Mutating a minibinder against a putative pre-16S rRNA nuclease

The target is a putative pre-16S rRNA nuclease from Planctomycetota.

Target sequence: MTGRQAARWLAIDPGDKRIGVAAGSMPEGLAGPVDVVDAKPFDKAVARIIQLAAEYGAQGIVVGWPLNMDDTEGPQALDARKLAQTIAWACDLDVRLWDERLSSFTADQALKGTLTRQKRRARQDALAAAAILQDFFARNGAATAERIAKPR

Starting binder, 63 residues: MSEIMRIFRERYKENPDEDPAIVAAAFLARMISLKAQGKIDLSDGEIYEEFLEFVKWLYEINQ

Co-folded model of the target and the binder:
């Protein structure tokens, strides 16, 4: 039995080739980039995420959830859900989906950053995860985010 | 049978609506992660054999 809300979190920005990872904790509410993980093969990506969560003492994982503008799940949002479900089966952590459409990173992308495309891509994965986690903390995500059901 | 295999089989029986592909991927990811953490001492080949046994079991119970 646990009624305790997780204090330490890992955030995941899933992508087709790479997965950005960030970490942070409450009550500080500060998130920072941690790593970039190869998205394939899928099982090794999940294993690496779980390893990172253990290394950072995370009690929860938040997965970016790229919903369509009409709030429906497109292919990328369904892939994010599958990743979250697999993580929840593979470990005991609290796993949440978090709508990433209005994060500070998404807004910055719309404004066309000044970095070169190569350097932006290398940094963007982990920074996108940090922005997701920062938004999650700022909007009380631990109390409000969609929770992935744990296997009984 | 390994402890991880036993746990996953029990959990799947309690959650039989879950997509078997998700459960199989999670099993393999857990084994890989435990090896990387030094918590199990199996070769990659031995992990693969455990995975195949689990996948066969998943197929059988969904017949």
């Amino acid at each position: 039995m646990t009624g305790r809300q997780a204090a330490r979190w890992l955030a995941i920005d899933p992508g087709d080739k790479r997965i950005g990872v960030a970490a942070g904790s409450m009550p500080e509410g500060l998130a920072g980039p941690v790593d970039v993980v190869d998205a394939k093969p899928f099982d090794k990506a999940v294993a690496r995420i779980i390893q990172l969560a253990a290394e950072y003492g995370a009690q929860g994982i938040v997965v970016g959830w790229p919903l369509n503008m009409d709030d429906t799940e497109g292919p990328q949002a369904l892939d994010a859900r599958k990743l979250a479900q697999t993580i929840a089966w593979a470990c005991d952590l609290d796993v949440r989906l978090w709508d990433e459409r209005l994060s500070s990173f998404t807004a910055d992308q719309a404004l066309k950053g000044t970095l070169t495309r190569q350097k932006r891509r290398a940094r963007q994965d982990a920074l996108a995860a940090a922005a997701i986690l920062q938004d999650f903390f700022a909007r009380n995500g631990a109390a409000t985010a969609e929770r992935i059901a744990k296997p009984r | 049978m390994s402890e991880i295999m036993r746990i996953f089989r029990e959990r799947y029986k309690e959650n039989p609506d879950e997509d078997p592909a998700i459960v199989a991927a999670a099993f393999l990811a857990r084994m890989i992660s435990l090896k990387a953490q030094g918590k199990i001492d199996l070769s990659d080949g031995e992990i693969y054999e455990e995975f195949l046994e689990f996948v066969k079991w998943l197929y059988e119970i969904n017949q």

All structures and binding effects described here come from computation, not from experiment.

1. Put simply, E18I with A26L is predicted to make the binder stick to the target less tightly. The mutations replace an acidic loop residue with a hydrophobic one and enlarge a small side chain in the binder's second helix. Neither this variant nor the starting design settles into a reliable position on the target, so contacts cannot explain the loss. The starting design remains the running best.

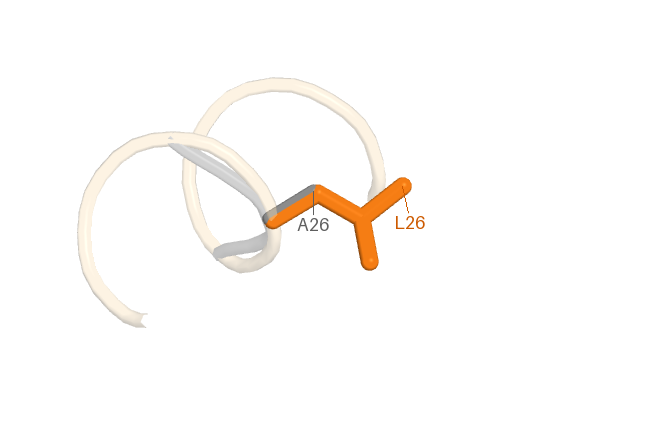
A26L, with the earlier binder laid onto the new pose; close-ups show old side chains in gray, new ones in orange and target residues in blue, though none is near enough to draw here. Only one of the repeated predictions is pictured each time, with dashes for its possible hydrogen bonds; some don't hold up in repeat predictions, and the text doesn't count them.

2. Change: I22T. Predicted effect on the binder's hold on the target: looser. Threonine keeps isoleucine's branched shape but is smaller and more polar, so this spot in the second helix gives up hydrophobic surface. That may be the cost, although the binding mode is uncertain both before and after. I22 stays.

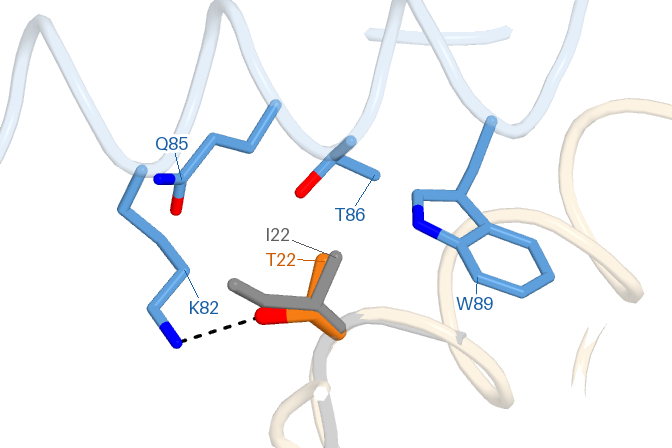
I22T with target residues K82, Q85, T86 and W89.

3. Annotation for Y12H with E14P: predicted to be affinity-reducing. Both mutations lie in the binder's first helix, where histidine shrinks an aromatic side chain and proline removes a backbone hydrogen-bond donor. Either could unsettle the helix, but there is no trustworthy interface to inspect. Neither is kept.

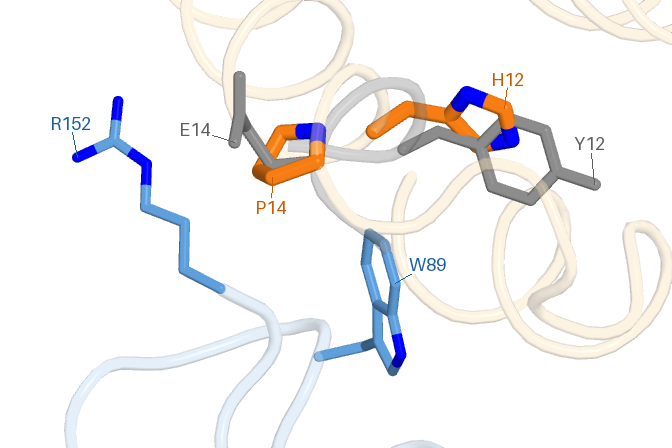
Y12H and E14P with target residues W89 and R152.

4. Tried A25S with A29Y; binding to the target drops, per model. Two alanines one turn apart in the second helix give way to a small polar side chain and a large aromatic one. The placement on the target is still unresolved, leaving the cause open, and the starting design continues as the running best.

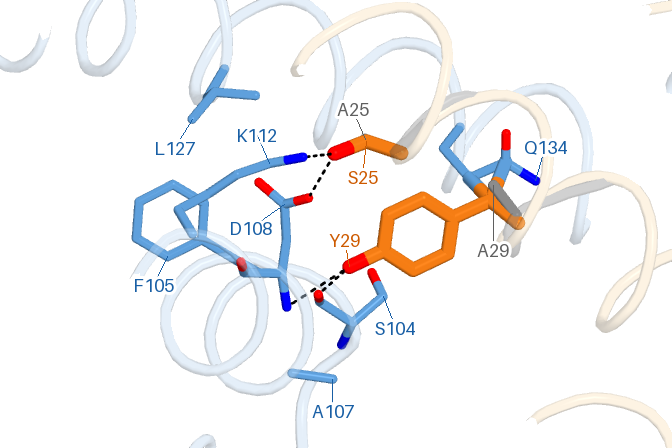
A25S and A29Y, with the earlier binder laid onto the new pose, near target residues including S104, F105, D108 and L127.

5. Predicted binding by the F8Y and S33A variant far surpasses that of the running best. A well-defined interface appears for the first time. The binder's Y8, in the first helix, lies against target W89 and hydrogen-bonds to that residue's backbone, which the phenylalanine side chain could not do. In the second helix, the binder's A33 nestles against target A47 and I50. Alanine favors helices and plausibly suits this nonpolar patch better than serine does. The two mutations arrive together, so they share the credit, and both are carried forward.

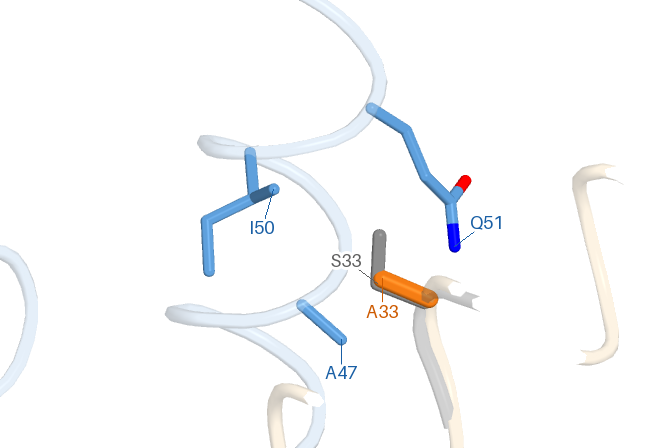
S33A with target residues A47, I50 and Q51.

6. Put simply, A21E with A25T is predicted to make the binder stick to the target more tightly. Both sit early in the second helix. The binder's A21 has no consistent partner, whereas E21 reaches target K82 and forms a salt bridge. The binder's A25 meets only target F42, while the larger T25 also reaches target D43 and T86. Charge pairing and a better-filled gap are both plausible contributors. This variant becomes the running best.

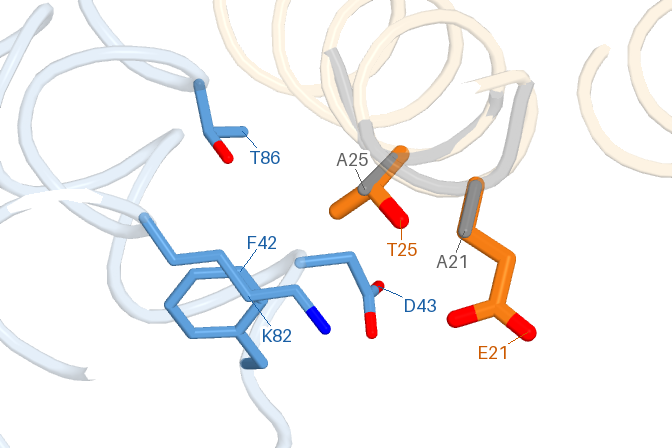
A21E and A25T with target residues F42, D43, K82 and T86.

7. Change: T25G. Predicted effect on the binder's hold on the target: much looser. Glycine removes the side chain that rests against target F42, D43 and T86, and the binder no longer docks in a dependable way. Glycine also makes helices more flexible, so the loss may reflect both an empty space and a less stable helix. As a lone mutation, this shows that position 25 matters. T25 is retained.

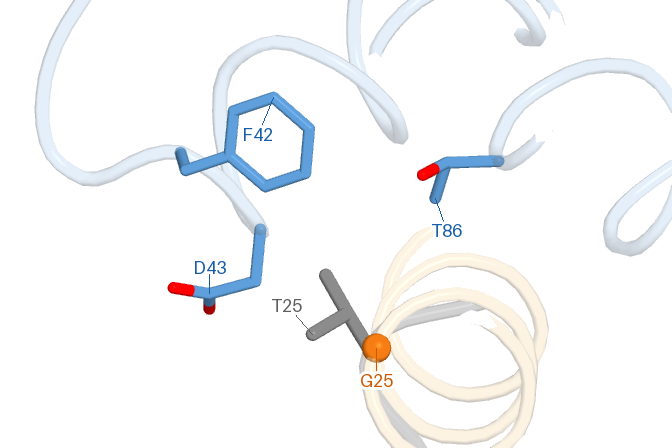
T25G with target residues F42, D43 and T86.

8. Annotation for A29K with I32L: predicted to be strongly affinity-reducing. In the running best, the second helix holds A29 against target V46 and A47, and I32 against target A47. The variant loses this defined arrangement. A long, charged lysine seems a poor fit for a close, nonpolar contact and is the likelier culprit, though leucine's different branching could also matter. Both mutations are discarded.

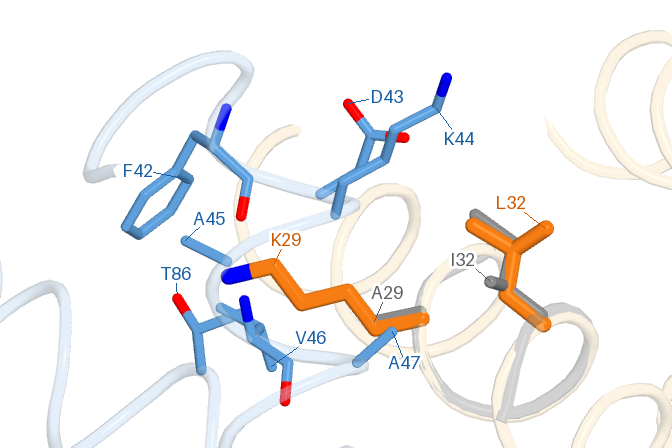
A29K and I32L, with the variant laid onto the earlier design's pose, near target residues including F42, D43, V46 and A47.

9. Tried Y8W with A29G; binding to the target drops sharply, per model. The binder's W8 lies against target W89 and A90 but lacks tyrosine's hydrogen bond to the W89 backbone. The binder's G29 only grazes target D43, V46 and A47, where alanine fits snugly against the latter two. The binder's R30 also trades a hydrogen bond to the backbone of target A90 for simple contact. Any of these losses could contribute, and the larger ring evidently does not make up for them. The running best is unchanged.

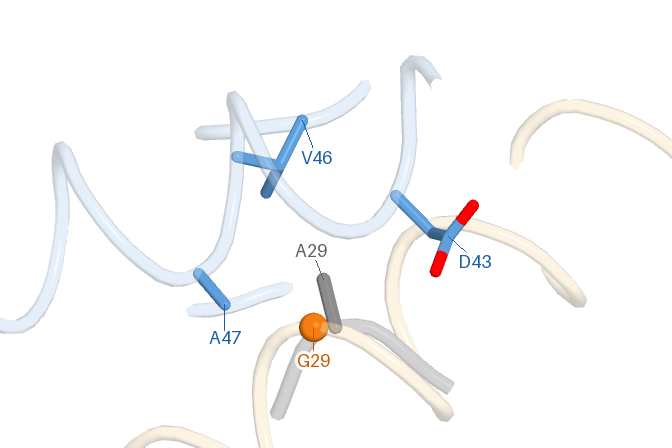
A29G with target residues D43, V46 and A47.

10. Predicted binding by the Y8F and R11H variant trails that of the running best by a wide margin. Its position on the target becomes uncertain. Phenylalanine lacks the hydroxyl that links the binder's Y8 to the backbone of target W89. Histidine, shorter and mostly uncharged, is a poor substitute for the binder's R11, which lies along target W89 and P151 and forms a salt bridge with target D92. The result suggests that the first helix's polar anchors matter, without separating their roles. Y8 and R11 stay.

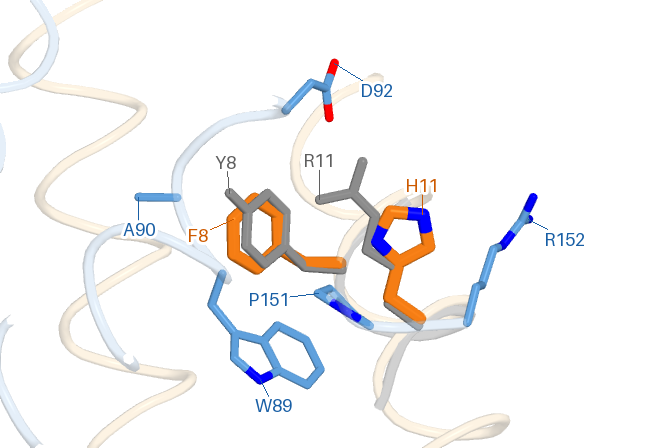
Y8F and R11H with target residues W89, A90, D92, P151 and R152.

11. Put simply, Q37M is predicted to make the binder stick to the target more tightly. Late in the second helix, the binder's Q37 only brushes target I50, Q51 and A54, whereas M37 settles against Q51. Methionine is flexible and nonpolar, so it may cover the carbon portion of that glutamine without needing a hydrogen-bond partner. The gain belongs to this mutation alone, and it joins the running best.

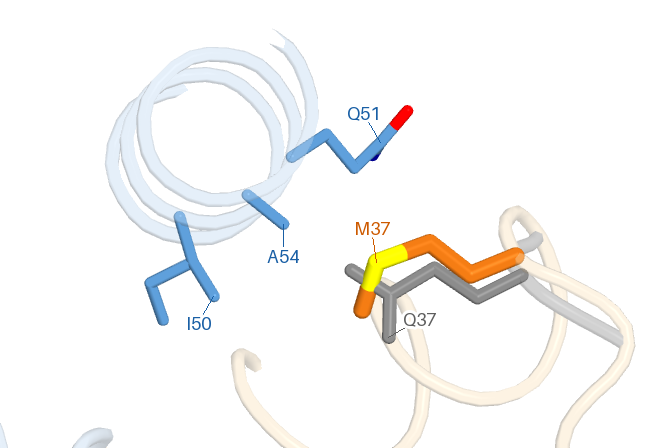
Q37M with target residues I50, Q51 and A54.

12. Change: E18A with R30L. Predicted effect on the binder's hold on the target: neither tighter nor looser. In the binder's loop, A18 still contacts target W89 but loses glutamate's hydrogen bond to it. The binder's R30, now only skimming target A90, C91 and D92, gives way to a leucine just as marginal near target I50 and A90. Elsewhere, the binder's N15 gains a hydrogen bond to the backbone of target R152, while its R11 loses the salt bridge to target D92. These shifts may offset one another, or each may count for little. The mutations are not adopted.

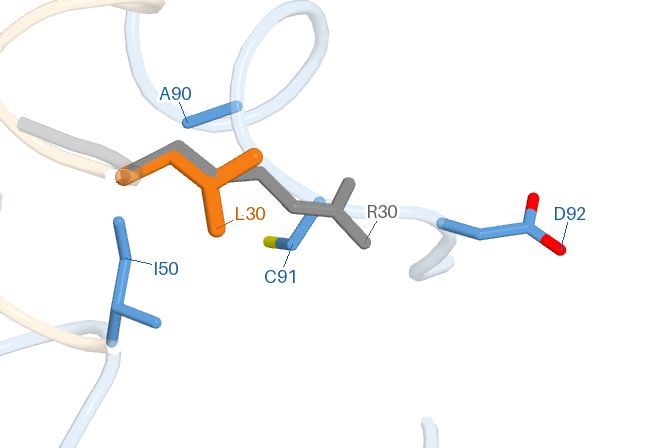
R30L with target residues I50, A90, C91 and D92.

13. Annotation for E18D with L28F: predicted to be strongly affinity-reducing. The contacts do not explain this. The binder's D18 keeps both the hydrogen bond and the close contact with target W89, its F28 meets target D43 as leucine does, and its N15 even adds a hydrogen bond to the backbone of target R152. Strain from the shorter acid or the bulkier ring is possible but unconfirmed. E18 and L28 remain.

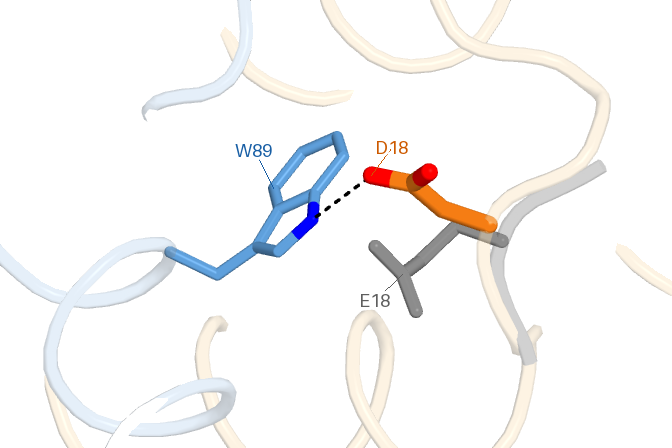
E18D with target residue W89.

14. Tried E14R; binding to the target holds steady, per model. At the end of the binder's first helix, E14 makes only glancing contact with target R152. R14 lies against that residue and hydrogen-bonds to its backbone, as does the binder's N15. R152 is the last residue of the target sequence and may be too mobile for these contacts to pay off, or repulsion between the arginines may cancel them. The running best keeps E14.

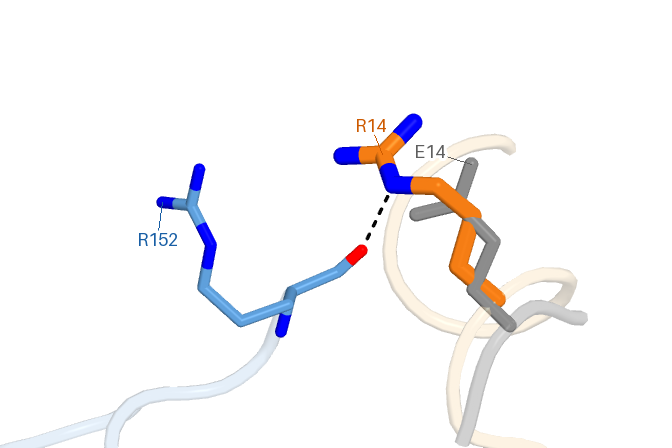
E14R with target residue R152.

15. Predicted binding by the A26R variant falls far behind that of the running best. The binder's A26, in the middle of the second helix, is tucked against target T86, W89 and A90. With arginine there, no convincing binding mode survives. The likely reason is a lack of room, compounded by the cost of burying a charge. The earlier loss with leucine here fits that reading, though it involved a second mutation and an uncertain pose. A26 stays.

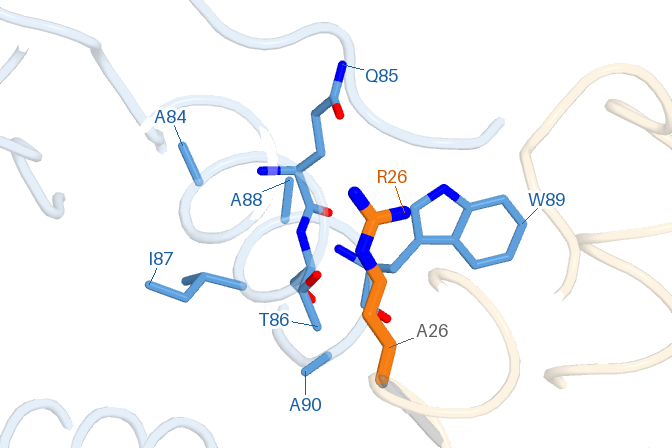
A26R, with the variant laid onto the earlier design's pose, near target residues including T86, W89 and A90.

16. Put simply, E14K with N15T is predicted to make the binder stick to the target about as before. The binder's K14 makes firmer contact with target R152, but T15 in the loop sits only loosely near target W89, P151 and R152, whereas N15 rests against W89 and P151. The binder's R30 gains a salt bridge with target D92. This edge of the interface seems to tolerate rearrangement without rewarding it, and neither mutation is kept.

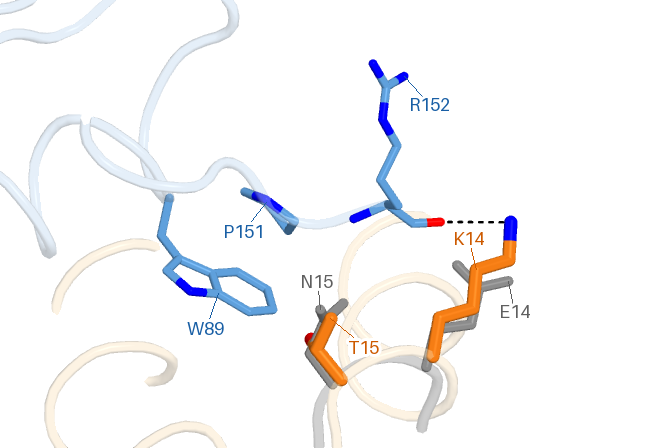
E14K and N15T with target residues W89, P151 and R152.

The best design overall is variant 11, which carries F8Y, A21E, A25T, S33A and Q37M. It has a confidently modelled interface and is predicted to bind far better than the starting design.

Final sequence: MSEIMRIYRERYKENPDEDPEIVATAFLARMIALKAMGKIDLSDGEIYEEFLEFVKWLYEINQ

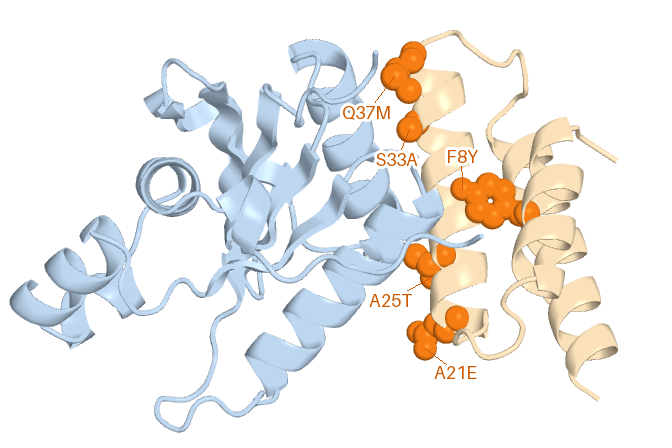
The final complex, with the target in pale blue, the binder in pale orange and the side chains that differ from the start as orange spheres.

The predictions favor a binder that surrounds target W89 and lays a helix across the neighboring helical surface. Around W89, they favor tyrosine at binder position 8, whose hydroxyl can reach the target backbone, and arginine at 11, which can pair with target D92. The binder's N15, E18, I22 and V23 complete this cluster, although some changes at 15 and 18 are tolerated.

Along the second helix, the predictions favor small side chains where the proteins come closest: threonine at 25 against target F42, D43 and T86, and alanine at 26, 29 and 33 against the surface formed by target V46, A47, I50, T86, W89 and A90. The binder's L28, I32 and A36 line this strip. At its ends, the favored choices are an acid at 21 facing target K82 and a flexible nonpolar side chain at 37 against target Q51.

The predictions argue against bulky or charged residues at 26 and glycine at 25. With less certainty, because the mutations came in pairs, they also disfavor replacing Y8 or R11, moving away from alanine at 29, and combining D18 with F28. Extra contacts with target R152 bring no predicted gain.